The starting design was a 94-residue minibinder of three helices, set against the bacterial enzyme 7,8-dihydroneopterin aldolase with its second and third helices forming the interface. Every structure and outcome described here was computed, and none comes from a binding experiment.

Target sequence: MIIKIENLRLRTIIGVYDWEKENRQDLIINVTIDFDGRKAAESDDIDDTLDYKAINKKIISFVETNDFNLLERVAGGICDIVFEDPAVRWASVKVEKPGALRFADSVSVTEARER

Starting binder sequence: NREIRRLQRRIRRVIRLISELFANYDIDDEHLEDYFDNLQKRFRRLEAARGLSPEEAIRDYRNMLETLEGILKYLRRKIRRERRRRRHRHHRRR

The two are predicted to dock like this:
């Protein structure tokens, strides 16, 4: 069963250039999670599903309270958070940095991981 | 929406100030200049966007303004530091 956190927009310190160390930039984060949702589908009980609100809260805290050099570090850390829940079977985390490249709208890193 | 128009006016003013710094000073920061160029394109796209609620638009304009004001502050400090270094070199040569 698939849950998506779509276009989570956060601001953080990201990058290695001097001006980037002093100025928050936008990141756009997309998380796709495959999890075992059979029990929740039968019970209609919130306690039986993936707690995507808790996952989202941890992602926000991780991204907003740390300074980063690399998009890979952000993507990897978000994957670590997602896989703390044993119901997660596979996840894909895309971290997008708008305006980082000449003539491109953005650059992004995607980490996909399976249990 | 009055708040959106206010934010847009402030953004345009800061863009103009940053553009003037790049035009009048020899700023050696190609990455920042490229980022600033992309920010200007993003602003135009945001102005033309449809389907955003007023709350979403205000959030996006406020975030853009914060970044632009940070860039302006950074550039002013960078210019001031370079002036100070040049003055120190001239004093040592005397």
């Amino acid at each position: 069963m698939i849950i998506k956190i779509e276009n989570l927009r956060l601001r953080t310190i990201i990058g290695v250039y001097d001006w980037e160390k002093e100025n928050r930039q936008d990141l756009i984060i997309n998380v796709t999670i495959d999890f075992d949702g059979r029990k929740a589908a039968e019970s209609d009980d919130i306690d039986d599903t993936l707690d995507y609100k808790a996952i989202n809260k941890k992602i926000i805290s991780f991204v907003e309270t740390n300074d980063f050099n690399l998009l890979e570090r952000v993507a990897g850390g978000i994957c670590d958070i997602v896989f703390e829940d044993p119901a997660v079977r596979w996840a894909s985390v895309k971290v997008e940095k708008p305006g980082a490249l000449r003539f491109a709208d953005s650059v992004s890193v995607t980490e996909a991981r399976e249990r | 929406n009055r708040e959106i128009r206010r934010l847009q006016r402030r953004i345009r003013r800061v863009i103009r100030l940053i553009s003037e710094l790049f035009a009048n000073y020899d700023i050696d920061d190609e990455h920042l200049e490229d980022y600033f160029d992309n920010l200007q394109k993003r602003f135009r796209r945001l102005e033309a966007a449809r389907g955003l609620s007023p709350e979403e638009a205000i959030r996006d304009y406020r975030n853009m303004l914060e970044t632009l004001e940070g860039i302006l502050k950074y550039l002013r400090r960078k210019i001031r530091r370079e002036r100070r270094r040049r003055r120190h070199r001239h004093h040592r040569r005397r």

On the binder's second helix, His31, Leu32 and Tyr35 gathered around Trp19, which sits in a helix of the target, and Tyr74 joined them from the third helix. Further along, the binder's Asn63, Glu66 and Thr67 met a target strand at Arg11. Salt bridges linked other binder residues to the target's Arg9, Glu22, Arg24, Asp26, Arg102 and Asp105. All edits below are to the binder, and each variant was built on, and compared with, the best design so far.

The first variant, R42D, replaced a second-helix arginine that formed a salt bridge with the target's Asp26 and lay against its Pro98. It was predicted to bind worse and was set aside. Asp42 made no lasting contact with the target. Aspartate is short and shares the charge of the target's Asp26, so it probably lacked both the reach and the attraction that arginine offered.

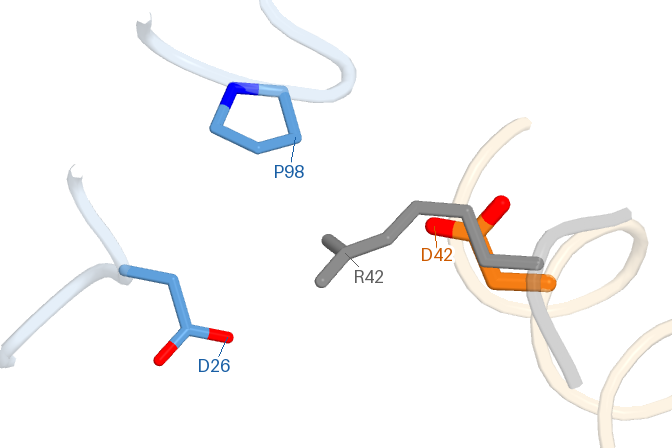
R42D beside the target's Asp26 and Pro98, with the old side chain in gray, the new one in orange and target residues in blue. These views use one predicted model apiece and draw its polar contacts as dashes; the description keeps to bonds found in a majority of the models.

E30R reversed another charge on the second helix, where Glu30 had paired with Arg102 in a target loop. Predicted binding stayed about the same, and the glutamate was retained. Arg30 now sat near a like charge, apparently at little cost. Long, flexible side chains can let water screen their charges, which may explain the tolerance.

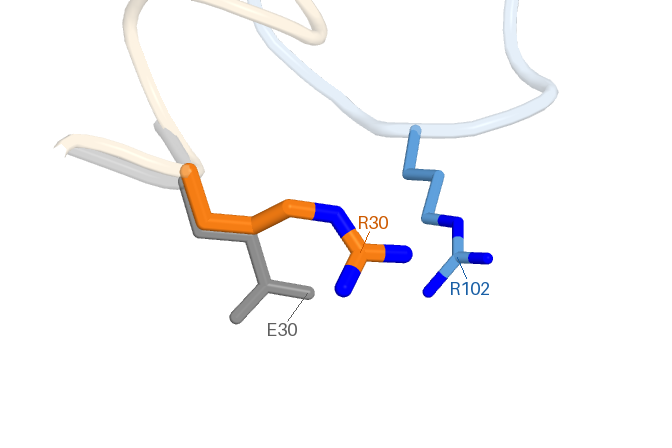
E30R and the target's Arg102.

On the third helix, R59Q neutralized an arginine lying close to the target's equally positive Arg9. The model saw no real difference, so Arg59 stayed. Gln59 formed no persistent contact, and the result suggests that the neighboring positive charges had not been much of a burden.

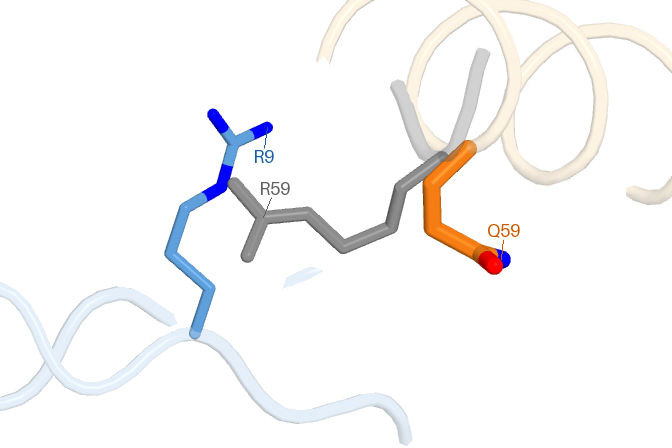
R59Q shown with the target's Arg9.

H31Y/D60H/I71H altered both interface helices. His31 had rested against the target's Tyr17, Trp19 and Glu20 and hydrogen-bonded to Trp19; Asp60 had a salt bridge to the target's Arg9; and Ile71 only grazed its Asn23. The combination was expected to reduce affinity and was dropped. Tyr31 still met the two aromatic residues, but left Glu20 and hydrogen-bonded to the backbone of the target's Ala100 instead of to Trp19. His60 lay against the target's Arg9, His71 reached its Trp19, and Tyr35 gained a hydrogen bond to its Gln25. The new contacts may not have made up for those lost, though no single edit can be blamed.

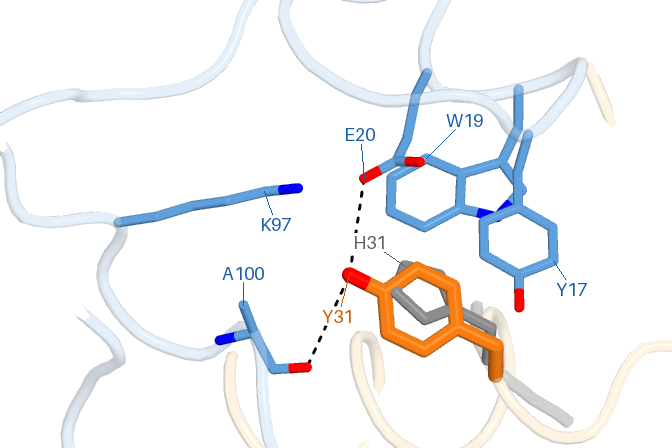
H31Y among the target's Tyr17, Trp19, Glu20, Lys97 and Ala100.

D60R put a positive charge in place of the third-helix aspartate that paired with the target's Arg9. This variant was predicted to bind more tightly and became the best design so far. Arg60 lay against Arg9 despite their shared charge. Next door, the binder's Arg59 no longer had its charge near Arg9 and instead hydrogen-bonded to that residue's backbone. Arginines can stack through their flat guanidinium groups, and such a contact, together with the new backbone bond, plausibly outweighed the salt bridge.

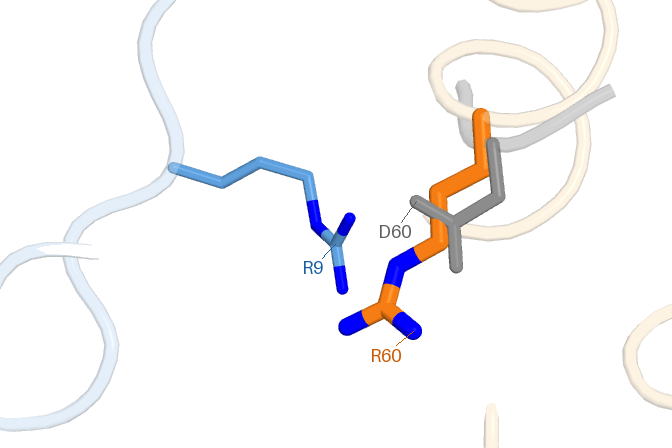
D60R next to the target's Arg9.

In L32E/R59K/R77H, the residues replaced were Leu32, which leaned on the target's Trp19; Arg59, with its bond to the backbone of the target's Arg9; and Arg77, salt-bridged to the target's Glu22. The result was a large predicted loss, and none of the edits was kept. Glu32 remained against Trp19, Lys59 only brushed Arg9, and His77 had no steady partner, although Tyr35 picked up a hydrogen bond to the target's Gln25. Placing a carboxylate against a largely nonpolar ring is a likely cost, but the lost polar contacts could also have contributed.

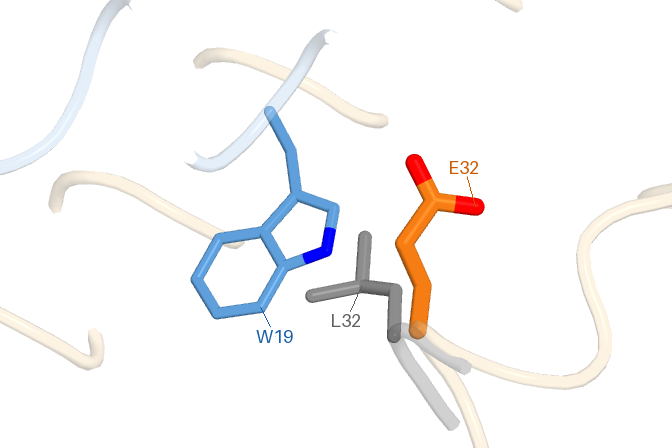
L32E with the target's Trp19.

L32V/Y35W/Y74R changed several neighbors of the target's Trp19 at once. Leu32, Tyr35 and Tyr74 all touched that ring, with Tyr35 also meeting the target's Gln25 and Gly99, and Tyr74 its Asp18. By the model, this variant was far less likely to bind, and it was discarded. It could not be placed on the target reliably, so there were no new contacts to interpret. Shrinking one side chain, enlarging another and charging a third may have spoiled the fit around the tryptophan.

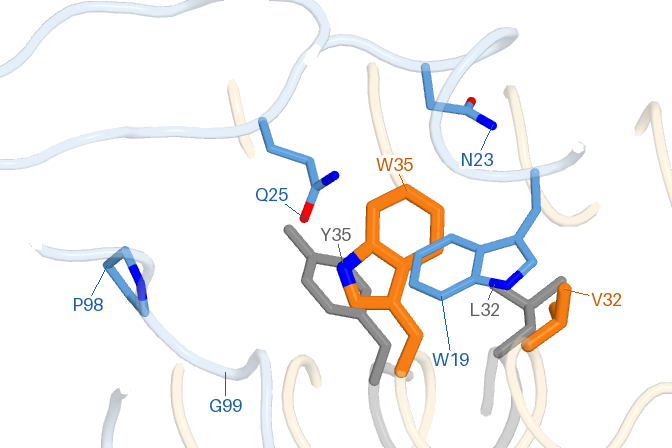
Y35W and L32V with the target's Trp19, Asn23, Gln25, Pro98 and Gly99.

R86G removed a side chain late in the third helix that had no regular contact with the target. Predicted affinity hardly moved, and the edit was not adopted. Gly86 made no contact either. Glycine tends to loosen a helix, but any loosening here was presumably too remote to matter.

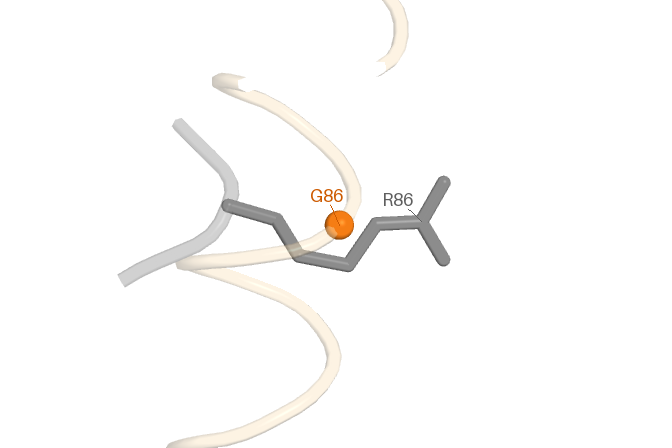
R86G, with no target residue near enough to be drawn.

N63G introduced glycine into the same helix, at a residue that lay against the target's Arg11 and shared a backbone hydrogen bond with it. The edit was expected to enhance affinity, and it joined D60R in the best design so far. Gly63 gave up the side-chain packing but preserved the hydrogen bond. The contacts alone do not explain the gain; one possibility is that the helix fits the target's strand more comfortably with no side chain in between.

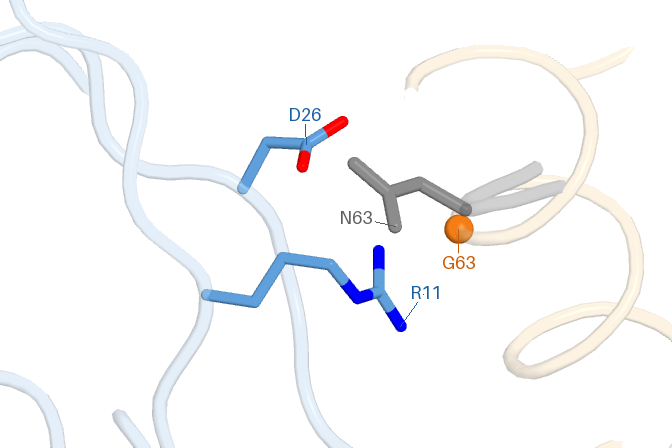
N63G near the target's Arg11 and Asp26.

R59E/G63Y/Y74Q ran along the third helix. Arg59 had bonded to the backbone of the target's Arg9, Gly63 had its backbone bond with the target's Arg11, and Tyr74 had covered the target's Asp18 and Trp19. The variant was predicted to bind far worse and went no further. No trustworthy bound arrangement emerged. Bulk at position 63, the missing ring at 74 and the reversed charge at 59 were all possible causes that this variant could not separate.

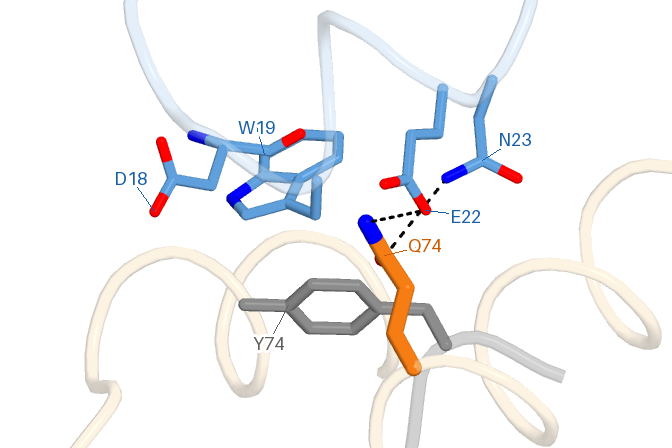
Y74Q with the target's Asp18, Trp19, Glu22 and Asn23.

G63R, made alone, placed a long, charged side chain where glycine had its backbone hydrogen bond with the target's Arg11. Binding was predicted to be much weaker, so Gly63 remained. Arg63 pressed against Arg11, but the hydrogen bond disappeared, as did the bonds from Arg59 and Thr67 to the backbone of the target's Arg9 and Arg24. A new contact between Tyr74 and the target's Glu22 did not compensate. The side chain probably wedged the helix away from the strand, a reading that fits the order of glycine, then asparagine, then arginine, and also the outcome of the tyrosine-containing variant.

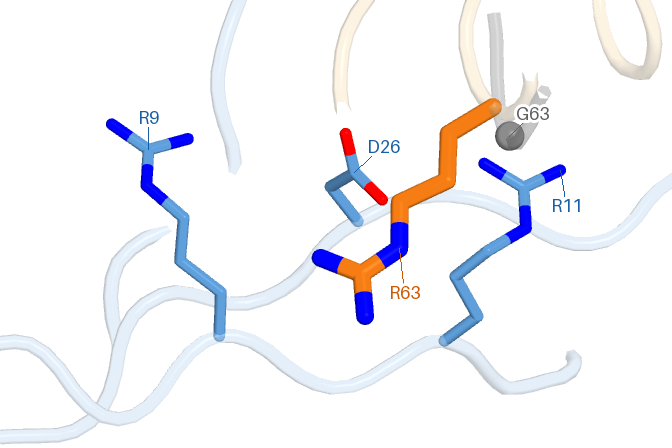
G63R among the target's Arg9, Arg11 and Asp26.

R87G took away an arginine near the end of the third helix that had no lasting partner on the target. The prediction was essentially unchanged, and Arg87 was left in place. The glycine likewise stayed clear of the target, consistent with this stretch lying outside the interface.

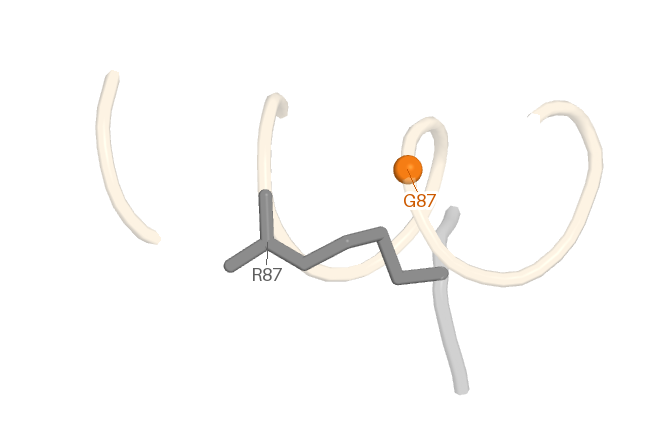
R87G, with the old binder laid onto the new pose and no target residue close enough to show.

R92K exchanged one positive residue for another still nearer the binder's C-terminus, where Arg92 made no stable target contact. It brought neither a predicted gain nor a loss and was not carried forward. Lys92 preserved the charge and found no partner, so the interface had little reason to respond.

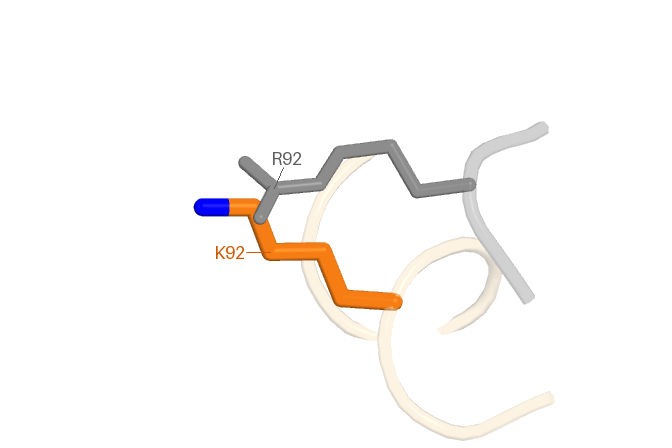
R92K, with the old binder superimposed on the new pose and no target residue within drawing range.

R77I substituted a branched hydrocarbon for the third-helix arginine that paired with the target's Glu22. The variant was predicted to bind about as well as before, and the best design so far kept Arg77. Ile77 held no contact with the target. The salt bridge therefore seemed dispensable, which also suggests that its loss alone did not account for the large predicted drop with L32E/R59K/R77H.

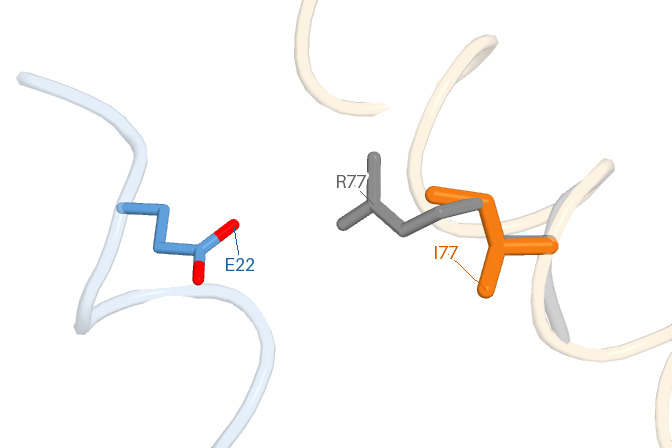
R77I and the target's Glu22.

R60Y offered an aromatic ring in place of the arginine lying against the target's Arg9. It was predicted to bind more weakly and was rejected. Tyr60 still touched Arg9, and the like-charge pairing was gone, so simple electrostatics would have suggested the opposite result. Arginine's length and flexibility may suit this spot better than a rigid ring or a short aspartate, though the contacts do not settle the reason.

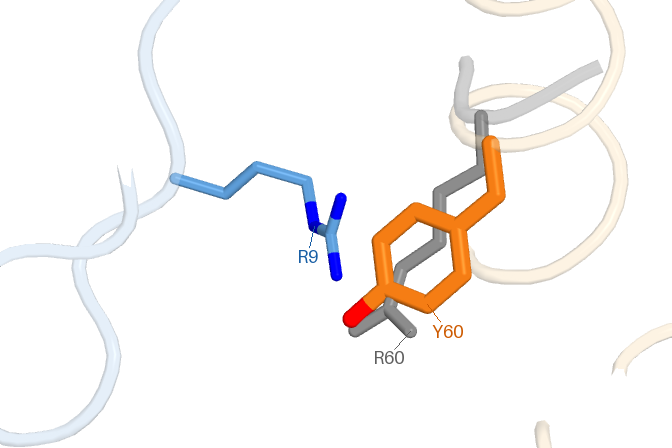
R60Y alongside the target's Arg9.

L17Q made a first-helix position polar, replacing a binder leucine that had no sustained contact with the target. Modelled binding was about level, and the leucine stayed. The glutamine also remained out of contact, as might be expected on the helix that did not form the interface.

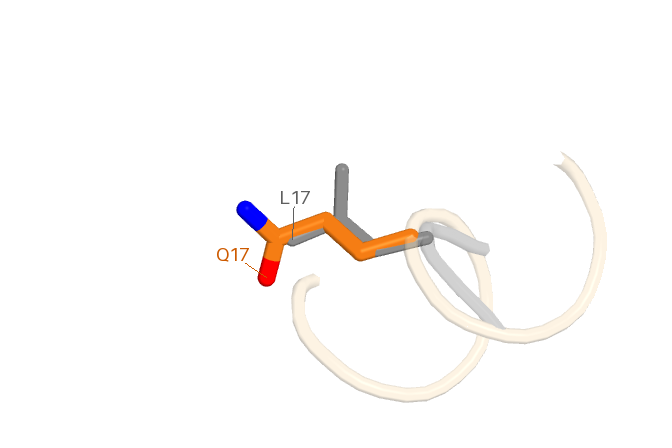
L17Q, with no target residue nearby to draw.

D29E/H31Q/H91I combined edits in three regions. Asp29, in the loop before the second helix, just skimmed the target's Trp19. His31 hydrogen-bonded to Trp19 and lay against it and the target's Tyr17 and Glu20, while His91 was away from the interface. The combination gave a predicted gain and became the best design so far. Gln31 let go of Glu20 but kept the aromatic contacts and the hydrogen bond to Trp19, which Tyr31 had lost. Glu29 still only skimmed Trp19, and Ile91 found no partner. Elsewhere, Ile71 came to rest on the target's Trp19, and Asn38 bonded to the backbone of its Asp105. A snugger overall seating may explain the result, but the credit belongs to the edits as a group.

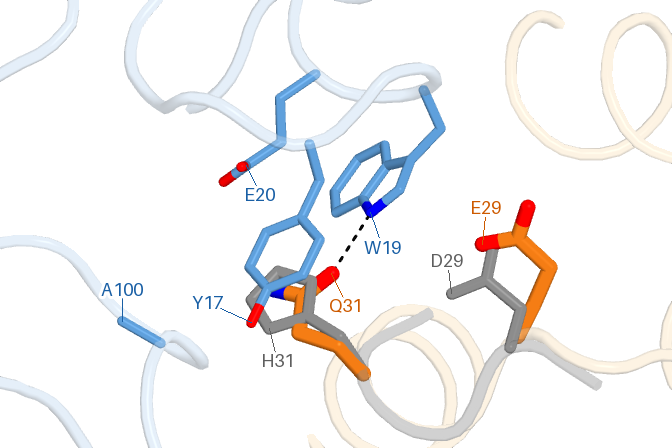
H31Q and D29E with the target's Tyr17, Trp19, Glu20 and Ala100.

D34W placed a large ring on the second helix, where Asp34 both lay against the target's Arg102 and formed a salt bridge with it. Affinity was predicted to remain similar, and the edit was passed over. Trp34 kept contact with Arg102, while the salt bridges from both position 34 and the binder's Glu30 vanished. An aromatic face can interact favorably with arginine, so this may have been an even trade, or the bridges may have contributed little.

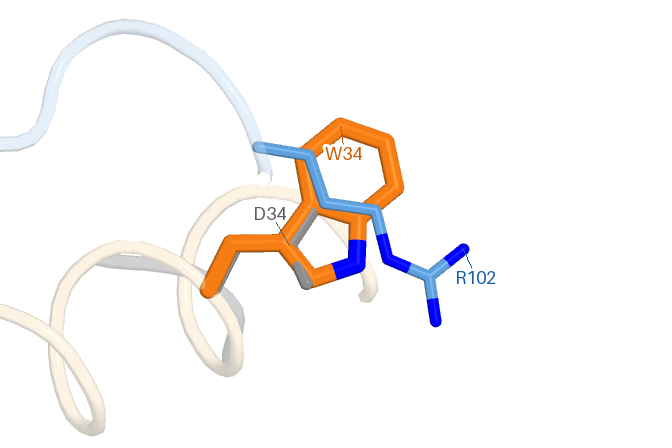
D34W beside the target's Arg102.

R45N shortened and neutralized a second-helix residue that formed a salt bridge with Asp105 in a target loop. The model registered no meaningful change, and Arg45 was retained. Asn45 made no steady contact, suggesting that this was another charge pair the interface could spare.

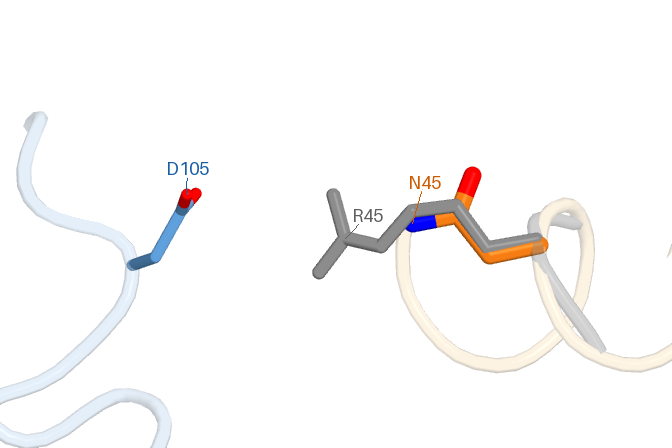
R45N shown with the target's Asp105.

The best design overall carried D29E/H31Q/D60R/N63G/H91I. It was predicted to bind far better than the starting design, and its interface was modelled with confidence.

Final binder sequence: NREIRRLQRRIRRVIRLISELFANYDIDEEQLEDYFDNLQKRFRRLEAARGLSPEEAIRRYRGMLETLEGILKYLRRKIRRERRRRRHRHIRRR

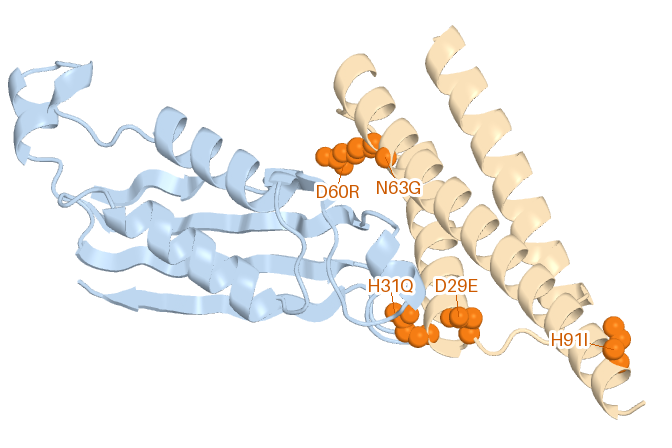
The whole final complex, with the target in pale blue, the binder in pale orange and the side chains that differ from the start as orange spheres.

The predictions favor a binder that encloses the target's Trp19 and sits close to the strand carrying its Arg9 and Arg11. Around the tryptophan, they favor nonpolar and aromatic side chains, here Leu32, Tyr35, Ile71 and Tyr74, with a residue such as Gln31 that can hydrogen-bond to it. Variants that recharged or resized Leu32, Tyr35 or Tyr74 fared very poorly, although those edits were only tried in combinations. Along the strand, the predictions favor glycine at binder position 63 and arginine at 60, with Arg59 and Thr67 able to reach the target's backbone and Glu66 paired with its Arg11 and Arg24. At position 42 they prefer arginine to aspartate, even though the final Arg42 retained only its contact with the target's Pro98.

The main things to avoid, by the model, are bulk at binder position 63, tyrosine in place of Arg60, an acid at 42 and wholesale changes around the target's Trp19. The salt bridges from binder positions 30, 34, 45 and 77 could each be given up with little predicted effect, and single edits to the first helix and the C-terminal end made little difference. On this target, close fit and hydrogen bonds to the backbone appeared to count for more than matching every charge.